The target is 50S ribosomal protein L17 from Candidatus Roizmanbacteria.

Target sequence: MKHRVAKRKFGYGYDANKMLMRQLCRNFFLEQKVTTTKERAKAMQIAVEKLVSKAKSKTEANKNHILHFFGEVALVDRLFKTVGPAFENINGGYTKMTLLKQRQSDGAMMAQITWAHPLQKKEVKPEIK

Starting binder sequence: DDQDDQDERDDFIELLEQLKTMSEEGIVSFMKANADDGFDAKSFRKALRRLARENPKELRRIFPNPREFIRFLRRMKLSPRSIRELARRFRRQ

Co-folded model of the target and the binder:
């Protein structure tokens, strides 16, 4: 068992898809829109909407789930303070996808994900610019 | 080519595009969030080396300026040796 490692190693690192989804979701909650390929946008929508559903109810289980996903306490706090309350009275359909033109480099169909309803995101302005 | 490898490469390419535009604080947060899943500078260097070998055009599209590429590698905490190796490969392409 020990002298032969059965698990393969990827040349692109482990689980690039997981890292990408985490980053796309993070960017969406910070910037309120993300542009990516249509297939990634679909996967991102699923992940974002699960996180929004959990952010609507501030339980320890939901907090731990979101913290495990992002690894970032400040983002967890933002989800519970801003995102959850904005969708308190809505069940599902938190995001919408808008198709864009194909990307020139590979012809991938591009899409933009935005909130389906107006969301008042509190903007934290840097003090010094 | 293997469909799983192609999908993983395409996801890595998109990840690079996301990381390119991030602030220093954003990159630190990214590294923290993925450290528990085994992400580190060594694994990132290996992925970049493979991309430079297999898809140099995509890498050059993301980083058209070699100095921006080197600066990005420093932000990702790659060693000076790794940076020089990757920069050399980048210029050959």
């Amino acid at each position: 068992m020990k002298h032969r490692v059965a698990k393969r190693k990827f040349g692109y690192g482990y689980d690039a898809n997981k890292m990408l989804m985490r980053q796309l979701c993070r960017n969406f909650f910070l910037e309120q829109k993300v542009t990516t390929t249509k297939e990634r946008a679909k996967a991102m929508q699923i992940a974002v909407e699960k996180l929004v559903s959990k952010a609507k109810s501030k339980t320890e289980a939901n907090k731990n789930h979101i913290l495990h996903f992002f690894g970032e306490v400040a983002l967890v706090d933002r989800l519970f303070k801003t995102v959850g309350p904005a969708f308190e009275n809505i069940n599902g359909g938190y995001t919408k996808m808008t198709l864009l033109k194909q990307r020139q480099s590979d012809g991938a169909m591009m899409a933009q994900i935005t909130w389906a309803h107006p969301l008042q995101k509190k903007e934290v302005k840097p003090e010094i610019k | 080519d293997d469909q799983d490898d192609q999908d993983e490469r395409d996801d890595f390419i998109e990840l690079l595009e996301q990381l390119k535009t991030m602030s220093e604080e954003g990159i630190v947060s990214f590294m923290k969030a993925n450290a528990d899943d085994g992400f580190d500078a060594k694994s990132f260097r290996k992925a970049l080396r493979r991309l430079a070998r297999e898809n140099p055009k995509e890498l050059r599209r993301i980083f058209p300026n070699p100095r921006e590429f080197i600066r990005f590698l420093r932000r990702m905490k790659l060693s000076p040796r790794s940076i020089r190796e990757l920069a050399r490969r980048f210029r050959r392409q």

The structures and binding effects described here are computed estimates, not experimental measurements.

## Trial 1: position 11

Changing aspartate 11 to leucine is predicted to weaken binding. In the starting design, the first baseline, this first-helix aspartate forms a salt bridge with target Arg40, hydrogen-bonds to Asn17 and rests against Leu20. Leucine is similar in size but can make neither polar interaction, which probably explains why the variant has no reliable placement.

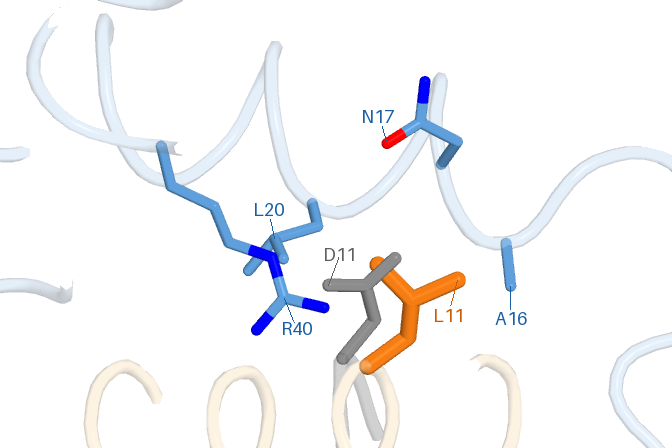
Aspartate 11 to leucine near target Asn17, Leu20 and Arg40, with the old side chain gray, the new one orange and target residues blue. Only one of the repeated predictions is pictured each time, with dashes for its possible hydrogen bonds; the text goes by what most predictions agree on, which may be fewer bonds.

## Trial 2: position 12

With phenylalanine 12 changed to arginine, predicted affinity is essentially unchanged. Both side chains lie against target Tyr12, and arginine adds a hydrogen bond to it. Binder Ala47 gains contact with target Tyr14, while binder Arg9 leaves target Tyr12. The gains and losses appear to cancel, and the baseline stays.

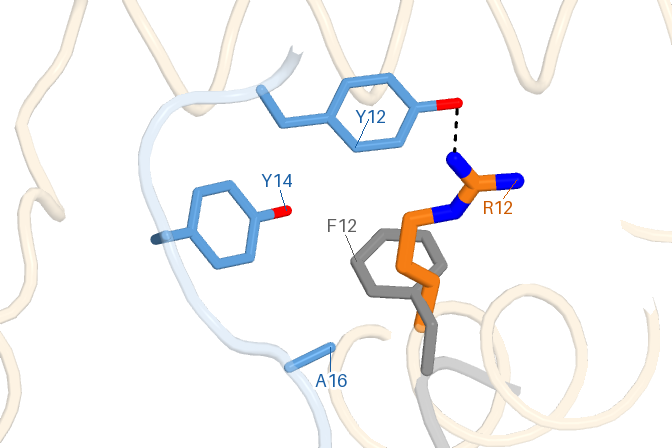
Phenylalanine 12 to arginine near target Tyr12 and Tyr14.

## Trial 3: position 15

Changing leucine 15 to tyrosine is predicted to strengthen binding, and the variant becomes the baseline. The larger ring keeps leucine's contacts with target Met19 and Leu20 and also reaches Gln23.

The binder shifts as well. Its Gln18 now hydrogen-bonds to the backbone of target Thr35, its Ser23 bonds to target Glu31, and its Leu19 meets target Gln23. Its second helix gives up contacts with target Met19 and Arg22. The benefit may come from this reseating as much as from the ring itself.

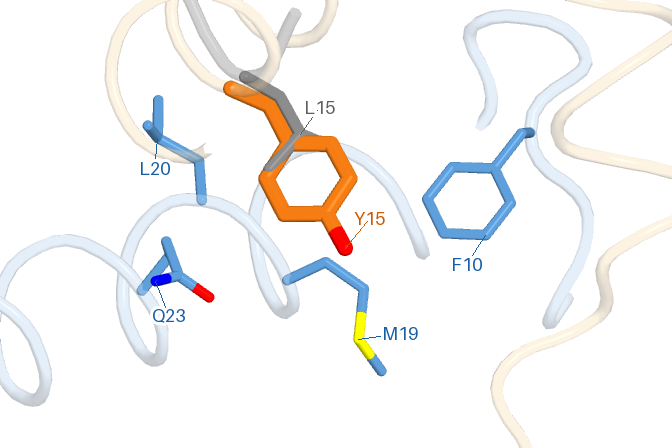
Leucine 15 to tyrosine near target Met19, Leu20 and Gln23.

## Trial 4: positions 11, 23 and 40

A variant changing aspartate 11 to tryptophan, serine 23 to leucine and aspartate 40 to asparagine ranks far worse. It cannot be placed with confidence. Tryptophan cannot reproduce the salt bridge to target Arg40, and leucine cannot replace the loop serine's hydrogen bond to target Glu31. Binder Asp40 has no lasting contact to lose, so the first two changes are likelier causes, though neither is isolated.

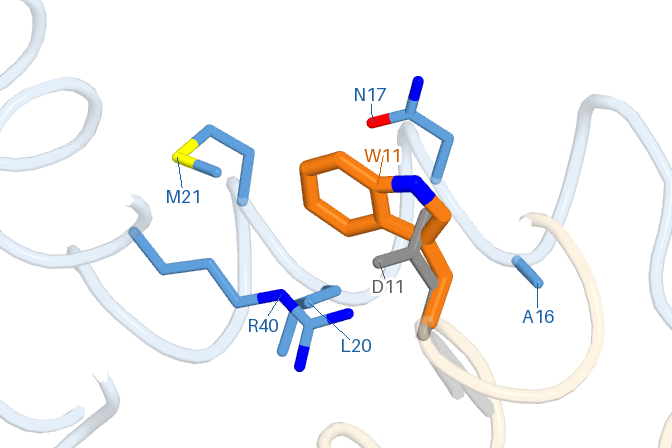
Aspartate 11 to tryptophan near target Asn17, Leu20 and Arg40.

## Trial 5: positions 8, 12 and 15

Predicted affinity falls sharply on changing glutamate 8 to aspartate, phenylalanine 12 to tyrosine and tyrosine 15 to phenylalanine. In the baseline, the first two residues touch target Tyr12, and the third covers Met19, Leu20 and Gln23. Each change is conservative, yet together they leave the binding geometry uncertain. The contacts do not reveal which is responsible.

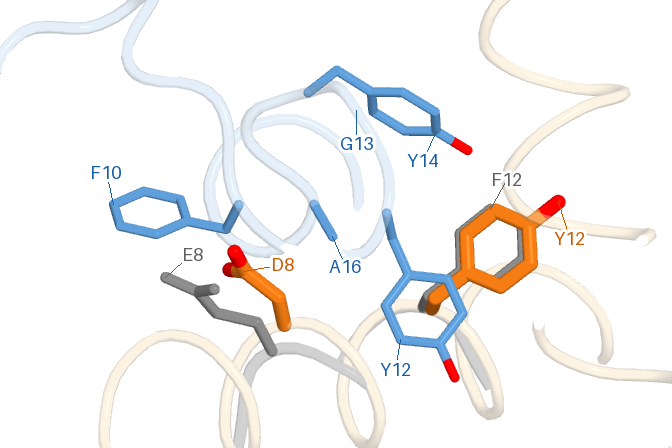
Glutamate 8 to aspartate and phenylalanine 12 to tyrosine near target Phe10, Tyr12 and Tyr14.

## Trial 6: positions 14 and 51

Changing glutamate 14 to tyrosine and leucine 51 to methionine is computed to be strongly unfavorable. No dependable complex emerges. The glutamate pairs with target Arg103, hydrogen-bonds to Thr36 and lies against Leu20 and Arg40, a site that seems ill suited to a bulky neutral ring. Binder Leu51 bonds to target Tyr12 through backbone, which methionine could preserve, so suspicion falls mainly on position 14.

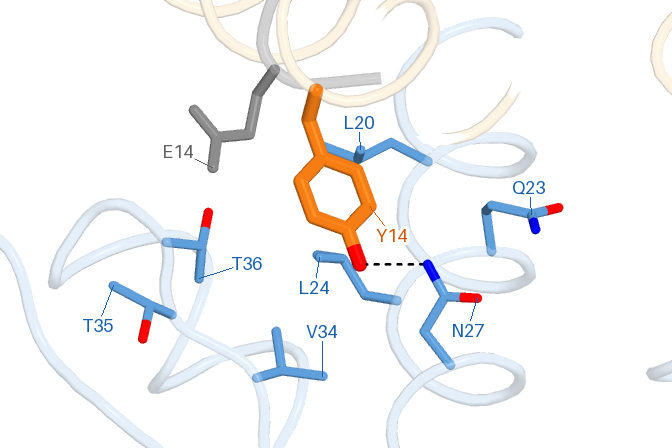
Glutamate 14 to tyrosine near target Leu20, Thr35 and Thr36.

## Trial 7: position 26

Changing glycine 26 to glutamine gives what is expected to be a much weaker binder. This second-helix glycine only grazes target Leu30, and the variant finds no clear position. A plausible reading is that the helix passes too close to the target to fit a long side chain here.

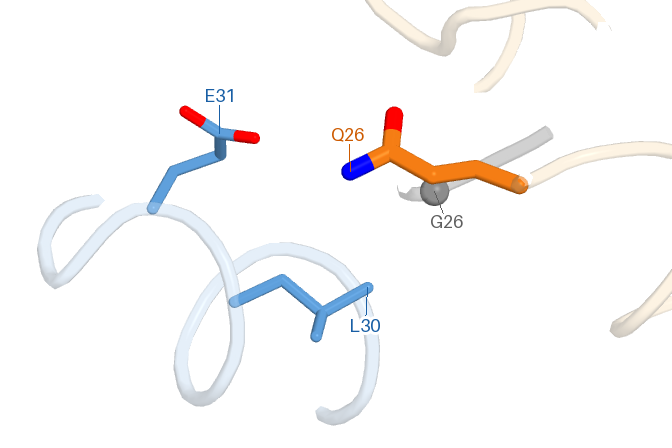
Glycine 26 to glutamine, overlaid on the baseline pose, near target Leu30 and Glu31.

## Trial 8: position 29

The change of serine 29 to arginine ranks far worse. The serine, also in the second helix, hydrogen-bonds to target Glu72. Arginine might seem a natural partner for that acid, but its placement is unreliable. Its length and the nearby positive charge of target Arg26 may count against it.

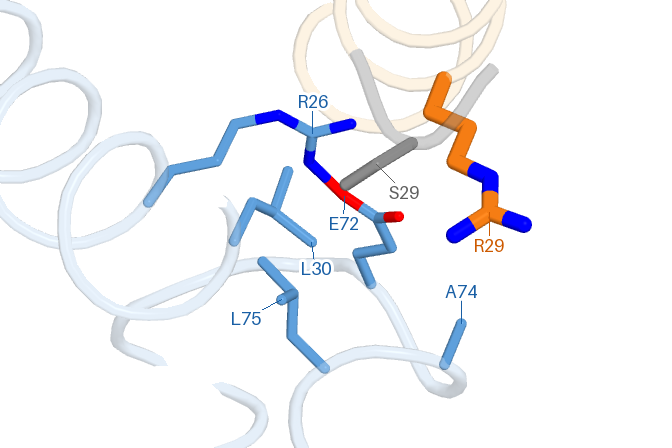
Serine 29 to arginine near target Arg26, Glu72 and Leu75.

## Trial 9: positions 11 and 44

Changing aspartate 11 to glutamate and phenylalanine 44 to isoleucine is predicted to weaken binding greatly. The resulting arrangement is uncertain. Glutamate keeps the charge, but its extra carbon may spoil the fit between target Asn17 and Arg40. Binder Phe44 has no persistent target contact, though replacing it could disturb the binder's own fold. Either change could be at fault.

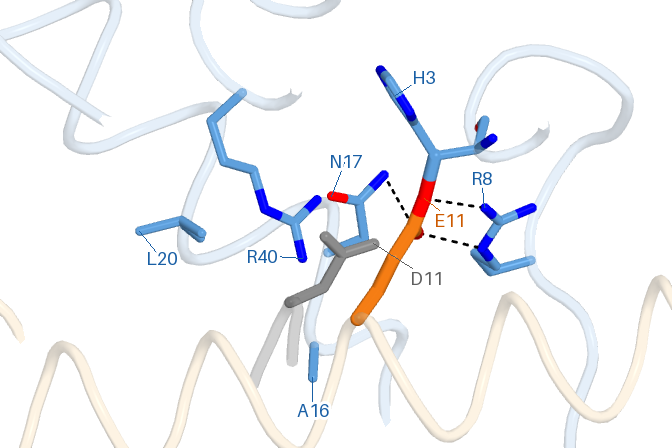
Aspartate 11 to glutamate near target Asn17, Leu20 and Arg40.

## Trial 10: position 30

When phenylalanine 30 changes to lysine, predicted affinity drops steeply. The ring only brushes target Gln23, Arg26 and Glu72, so lost contacts hardly explain why the variant lacks a convincing placement. Lysine may be repelled by target Arg26, or the ring may be needed to support the binder's helices.

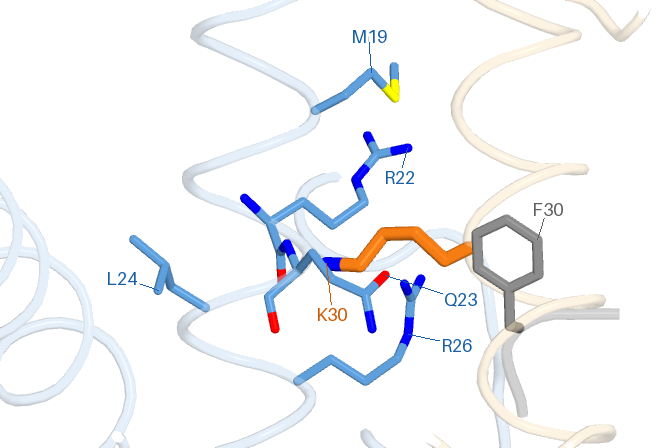
Phenylalanine 30 to lysine, overlaid on the baseline pose, near target Arg22, Gln23 and Arg26.

## Trial 11: positions 7 and 66

Changing aspartate 7 to arginine and proline 66 to valine is computed to be favorable, and both changes enter the baseline. The contacts do not explain the gain. Neither original residue steadily touches the target, nor does the valine, and the arginine lies near the like charge of target Arg40. Removing proline might stabilize the binder's fifth helix, but the two effects cannot be separated.

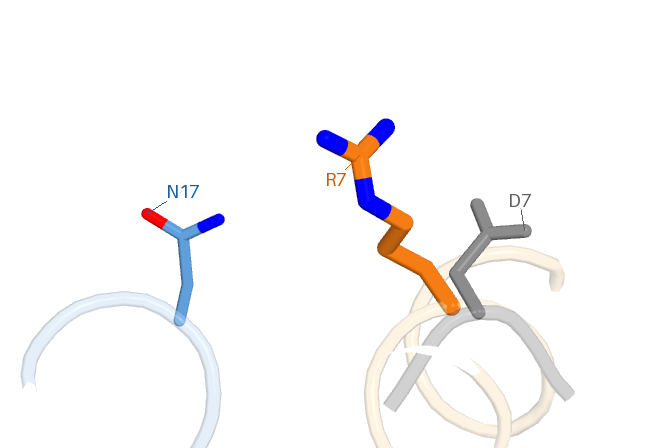
Aspartate 7 to arginine near target Asn17.

## Trial 12: positions 15 and 29

A design changing tyrosine 15 to leucine and serine 29 to arginine ranks worse. Leucine holds target Met19 and Leu20 but loses Gln23. Arginine replaces the serine's hydrogen bonds to target Arg26 and Glu72 with a salt bridge to Glu72, at the price of approaching Arg26.

The binder shifts and recovers some of its starting contacts. However, its Glu14 loses target Thr36, its Glu17 loses target Arg103 and its Gln18 loses target Leu24. The new salt bridge apparently does not compensate.

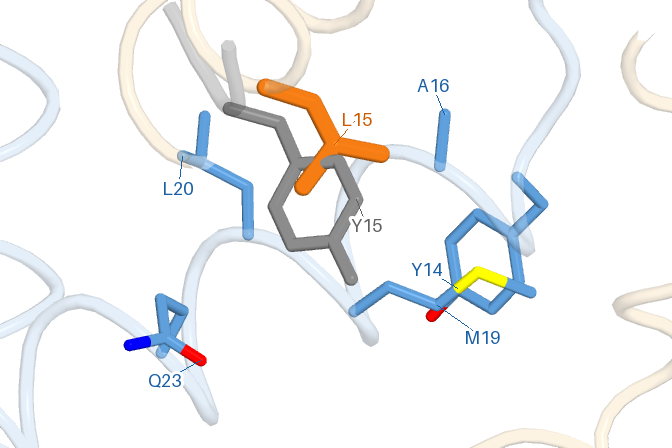
Tyrosine 15 to leucine near target Met19, Leu20 and Gln23.

## Trial 13: positions 10 and 26

Changing aspartate 10 to asparagine and glycine 26 to glutamine is computed to be highly unfavorable. The complex is poorly defined. The aspartate has a backbone hydrogen bond with target Arg40, which asparagine could in principle keep. The glutamine was already damaging alone in trial 7, so little can be concluded about asparagine.

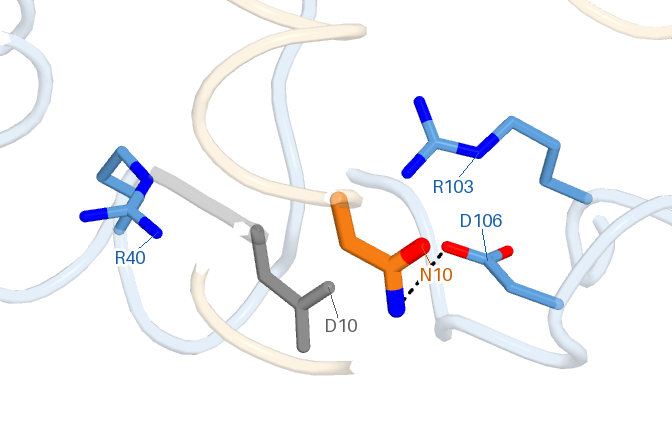
Aspartate 10 to asparagine near target Arg40 and Arg103.

## Trial 14: position 26

Made alone on the present baseline, the change of glycine 26 to glutamine again ranks far worse. The glycine skims target Arg26 and Leu30, and its replacement leaves no trustworthy arrangement. The repetition supports the inference that this lightly touching position needs to stay small.

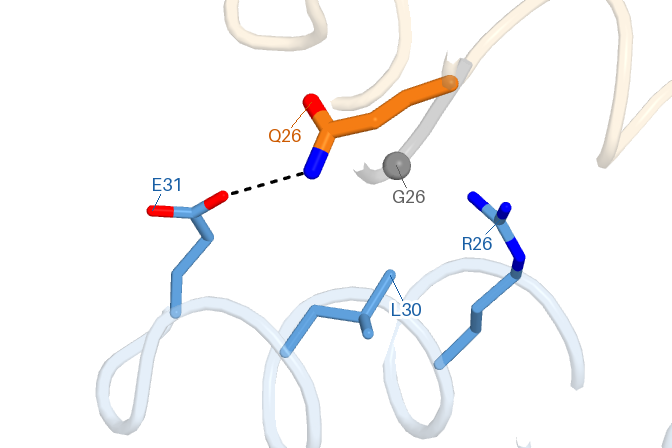
Glycine 26 to glutamine near target Arg26, Leu30 and Glu31.

## Trial 15: position 29

Changing only serine 29 to arginine is predicted to weaken binding severely. The serine's hydrogen bonds to target Arg26 and Glu72 give way to glancing contact with Glu72 and Ala74. Binder Glu25 also leaves target Leu30, and binder Lys32 leaves target Glu72. The long side chain seems to loosen the second helix's fit. Its salt bridge in trial 12 came with a second change and a shifted binder.

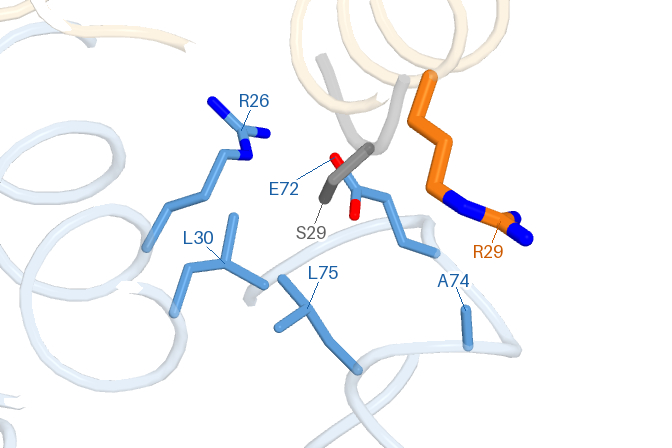
Serine 29 to arginine near target Arg26, Glu72 and Ala74.

## Trial 16: positions 9, 19 and 50

Predicted affinity falls a long way on changing arginine 9 to valine, leucine 19 to lysine and arginine 50 to tyrosine. Both arginines lie against target Tyr12, while the leucine meets target Gln23. Valine may be too short, tyrosine too rigid or lysine too polar to take over. With no settled structure for the variant, these possibilities remain open.

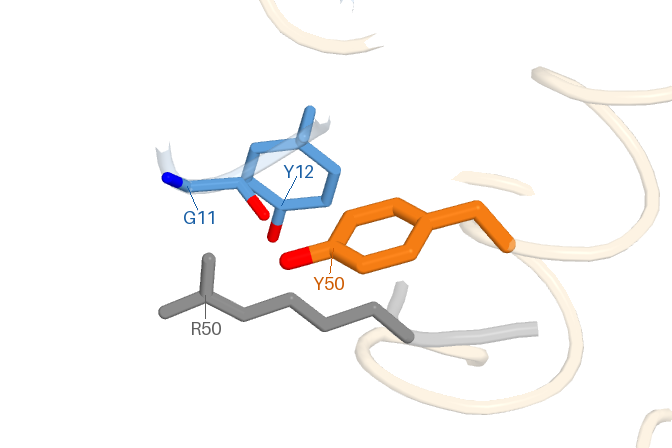
Arginine 50 to tyrosine, overlaid on the baseline pose, near target Gly11 and Tyr12.

## Trial 17: position 10

With aspartate 10 changed to tryptophan, the design is expected to be a far weaker binder. Its position on the target becomes doubtful. Although the aspartate's hydrogen bond with target Arg40 involves backbone, the side chain evidently matters. A large ring may crowd that approach, and it removes a negative charge beside a basic patch.

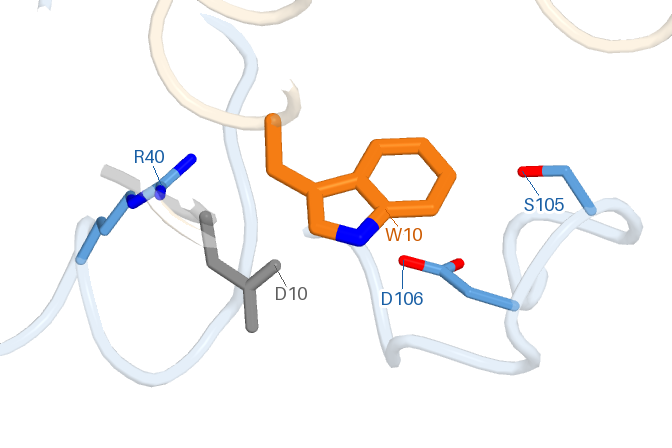
Aspartate 10 to tryptophan near target Arg40, Ser105 and Asp106.

## Trial 18: positions 30, 39 and 50

Changing phenylalanine 30 to tyrosine, phenylalanine 39 to asparagine and arginine 50 to lysine is predicted to strengthen binding, and all three join the baseline. Tyrosine keeps a ring in light contact with target Gln23 and Arg26, and lysine lies against target Tyr12 as arginine does. Position 39 has no consistent target contact before or after, and binder Lys32 loses target Glu72. These contacts do not account for the gain or single out any change.

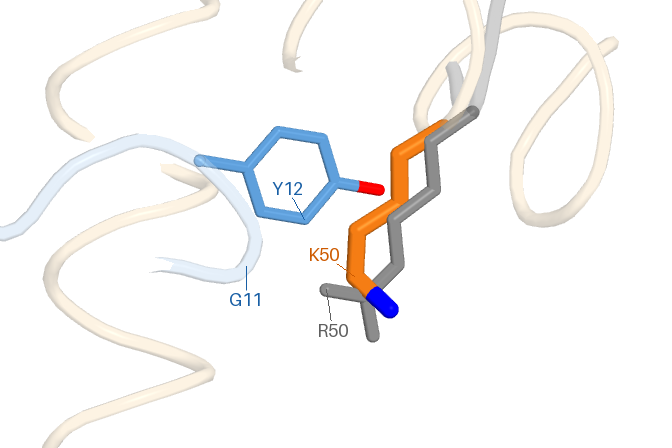
Arginine 50 to lysine near target Gly11 and Tyr12.

## Trial 19: position 15

Changing tyrosine 15 to leucine ranks far worse, so the baseline stands. Leucine still touches target Met19, Leu20 and Gln23, and adds Tyr14, while binder Met22 and Tyr30 gain contacts. But binder Gln18 loses a backbone hydrogen bond with target Asn27, and binder Glu25 and Ala33 leave target Leu30 and Gly71, respectively. Tyrosine's value probably lies in how it seats the whole binder.

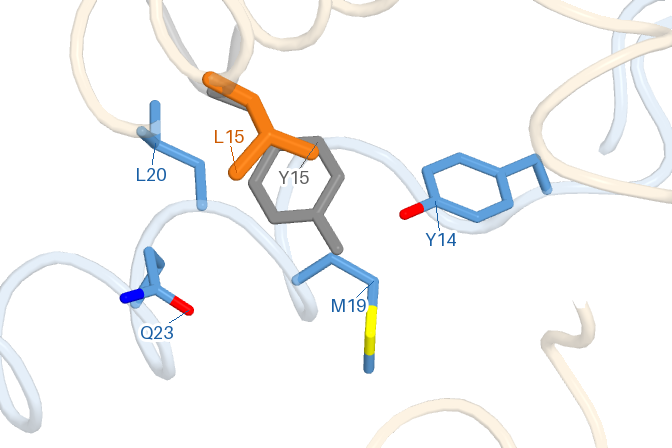
Tyrosine 15 to leucine near target Tyr14, Met19, Leu20 and Gln23.

## The final design

The design from trial 18 is the best overall, with a confidently modelled interface and much higher predicted affinity than the start. It carries Arg7, Tyr15, Tyr30, Asn39, Lys50 and Val66. In this complex, binder Arg7 forms a salt bridge with target Glu39, a pairing not seen when it was introduced.

Final sequence: DDQDDQRERDDFIEYLEQLKTMSEEGIVSYMKANADDGNDAKSFRKALRKLARENPKELRRIFPNVREFIRFLRRMKLSPRSIRELARRFRRQ

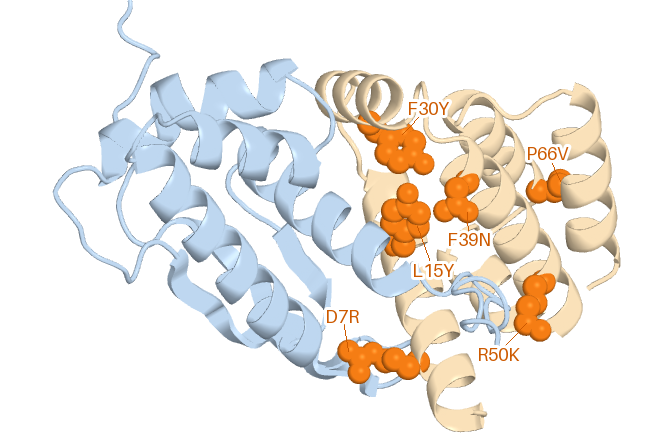
The whole final complex, with the target pale blue, the binder pale orange and side chains that differ from the start as orange spheres.

## What the target favors

The predictions favor an interface centered on the binder's first helix. Acidic Asp11 and Glu14 pair with target Arg40 and Arg103, and Asp10 lies beside them. Tyrosine is preferred to leucine at binder position 15, over target Met19, Leu20 and Gln23, while binder Gln18 supplies hydrogen bonds to target Asn27 and Thr35. Around target Tyr12 there is some latitude: binder position 12 accepts phenylalanine or arginine, and position 50 accepts arginine or lysine.

Along the second helix, the predictions favor glycine at 26, a small hydrogen-bonding serine at 29 and an aromatic ring at 30, with the preceding loop's Ser23 bonding to target Glu31. They argue against replacing the first helix's interface acids with hydrophobic or aromatic residues, adding a long side chain at 26, and placing positive charge at 29 or 30, near target Arg26.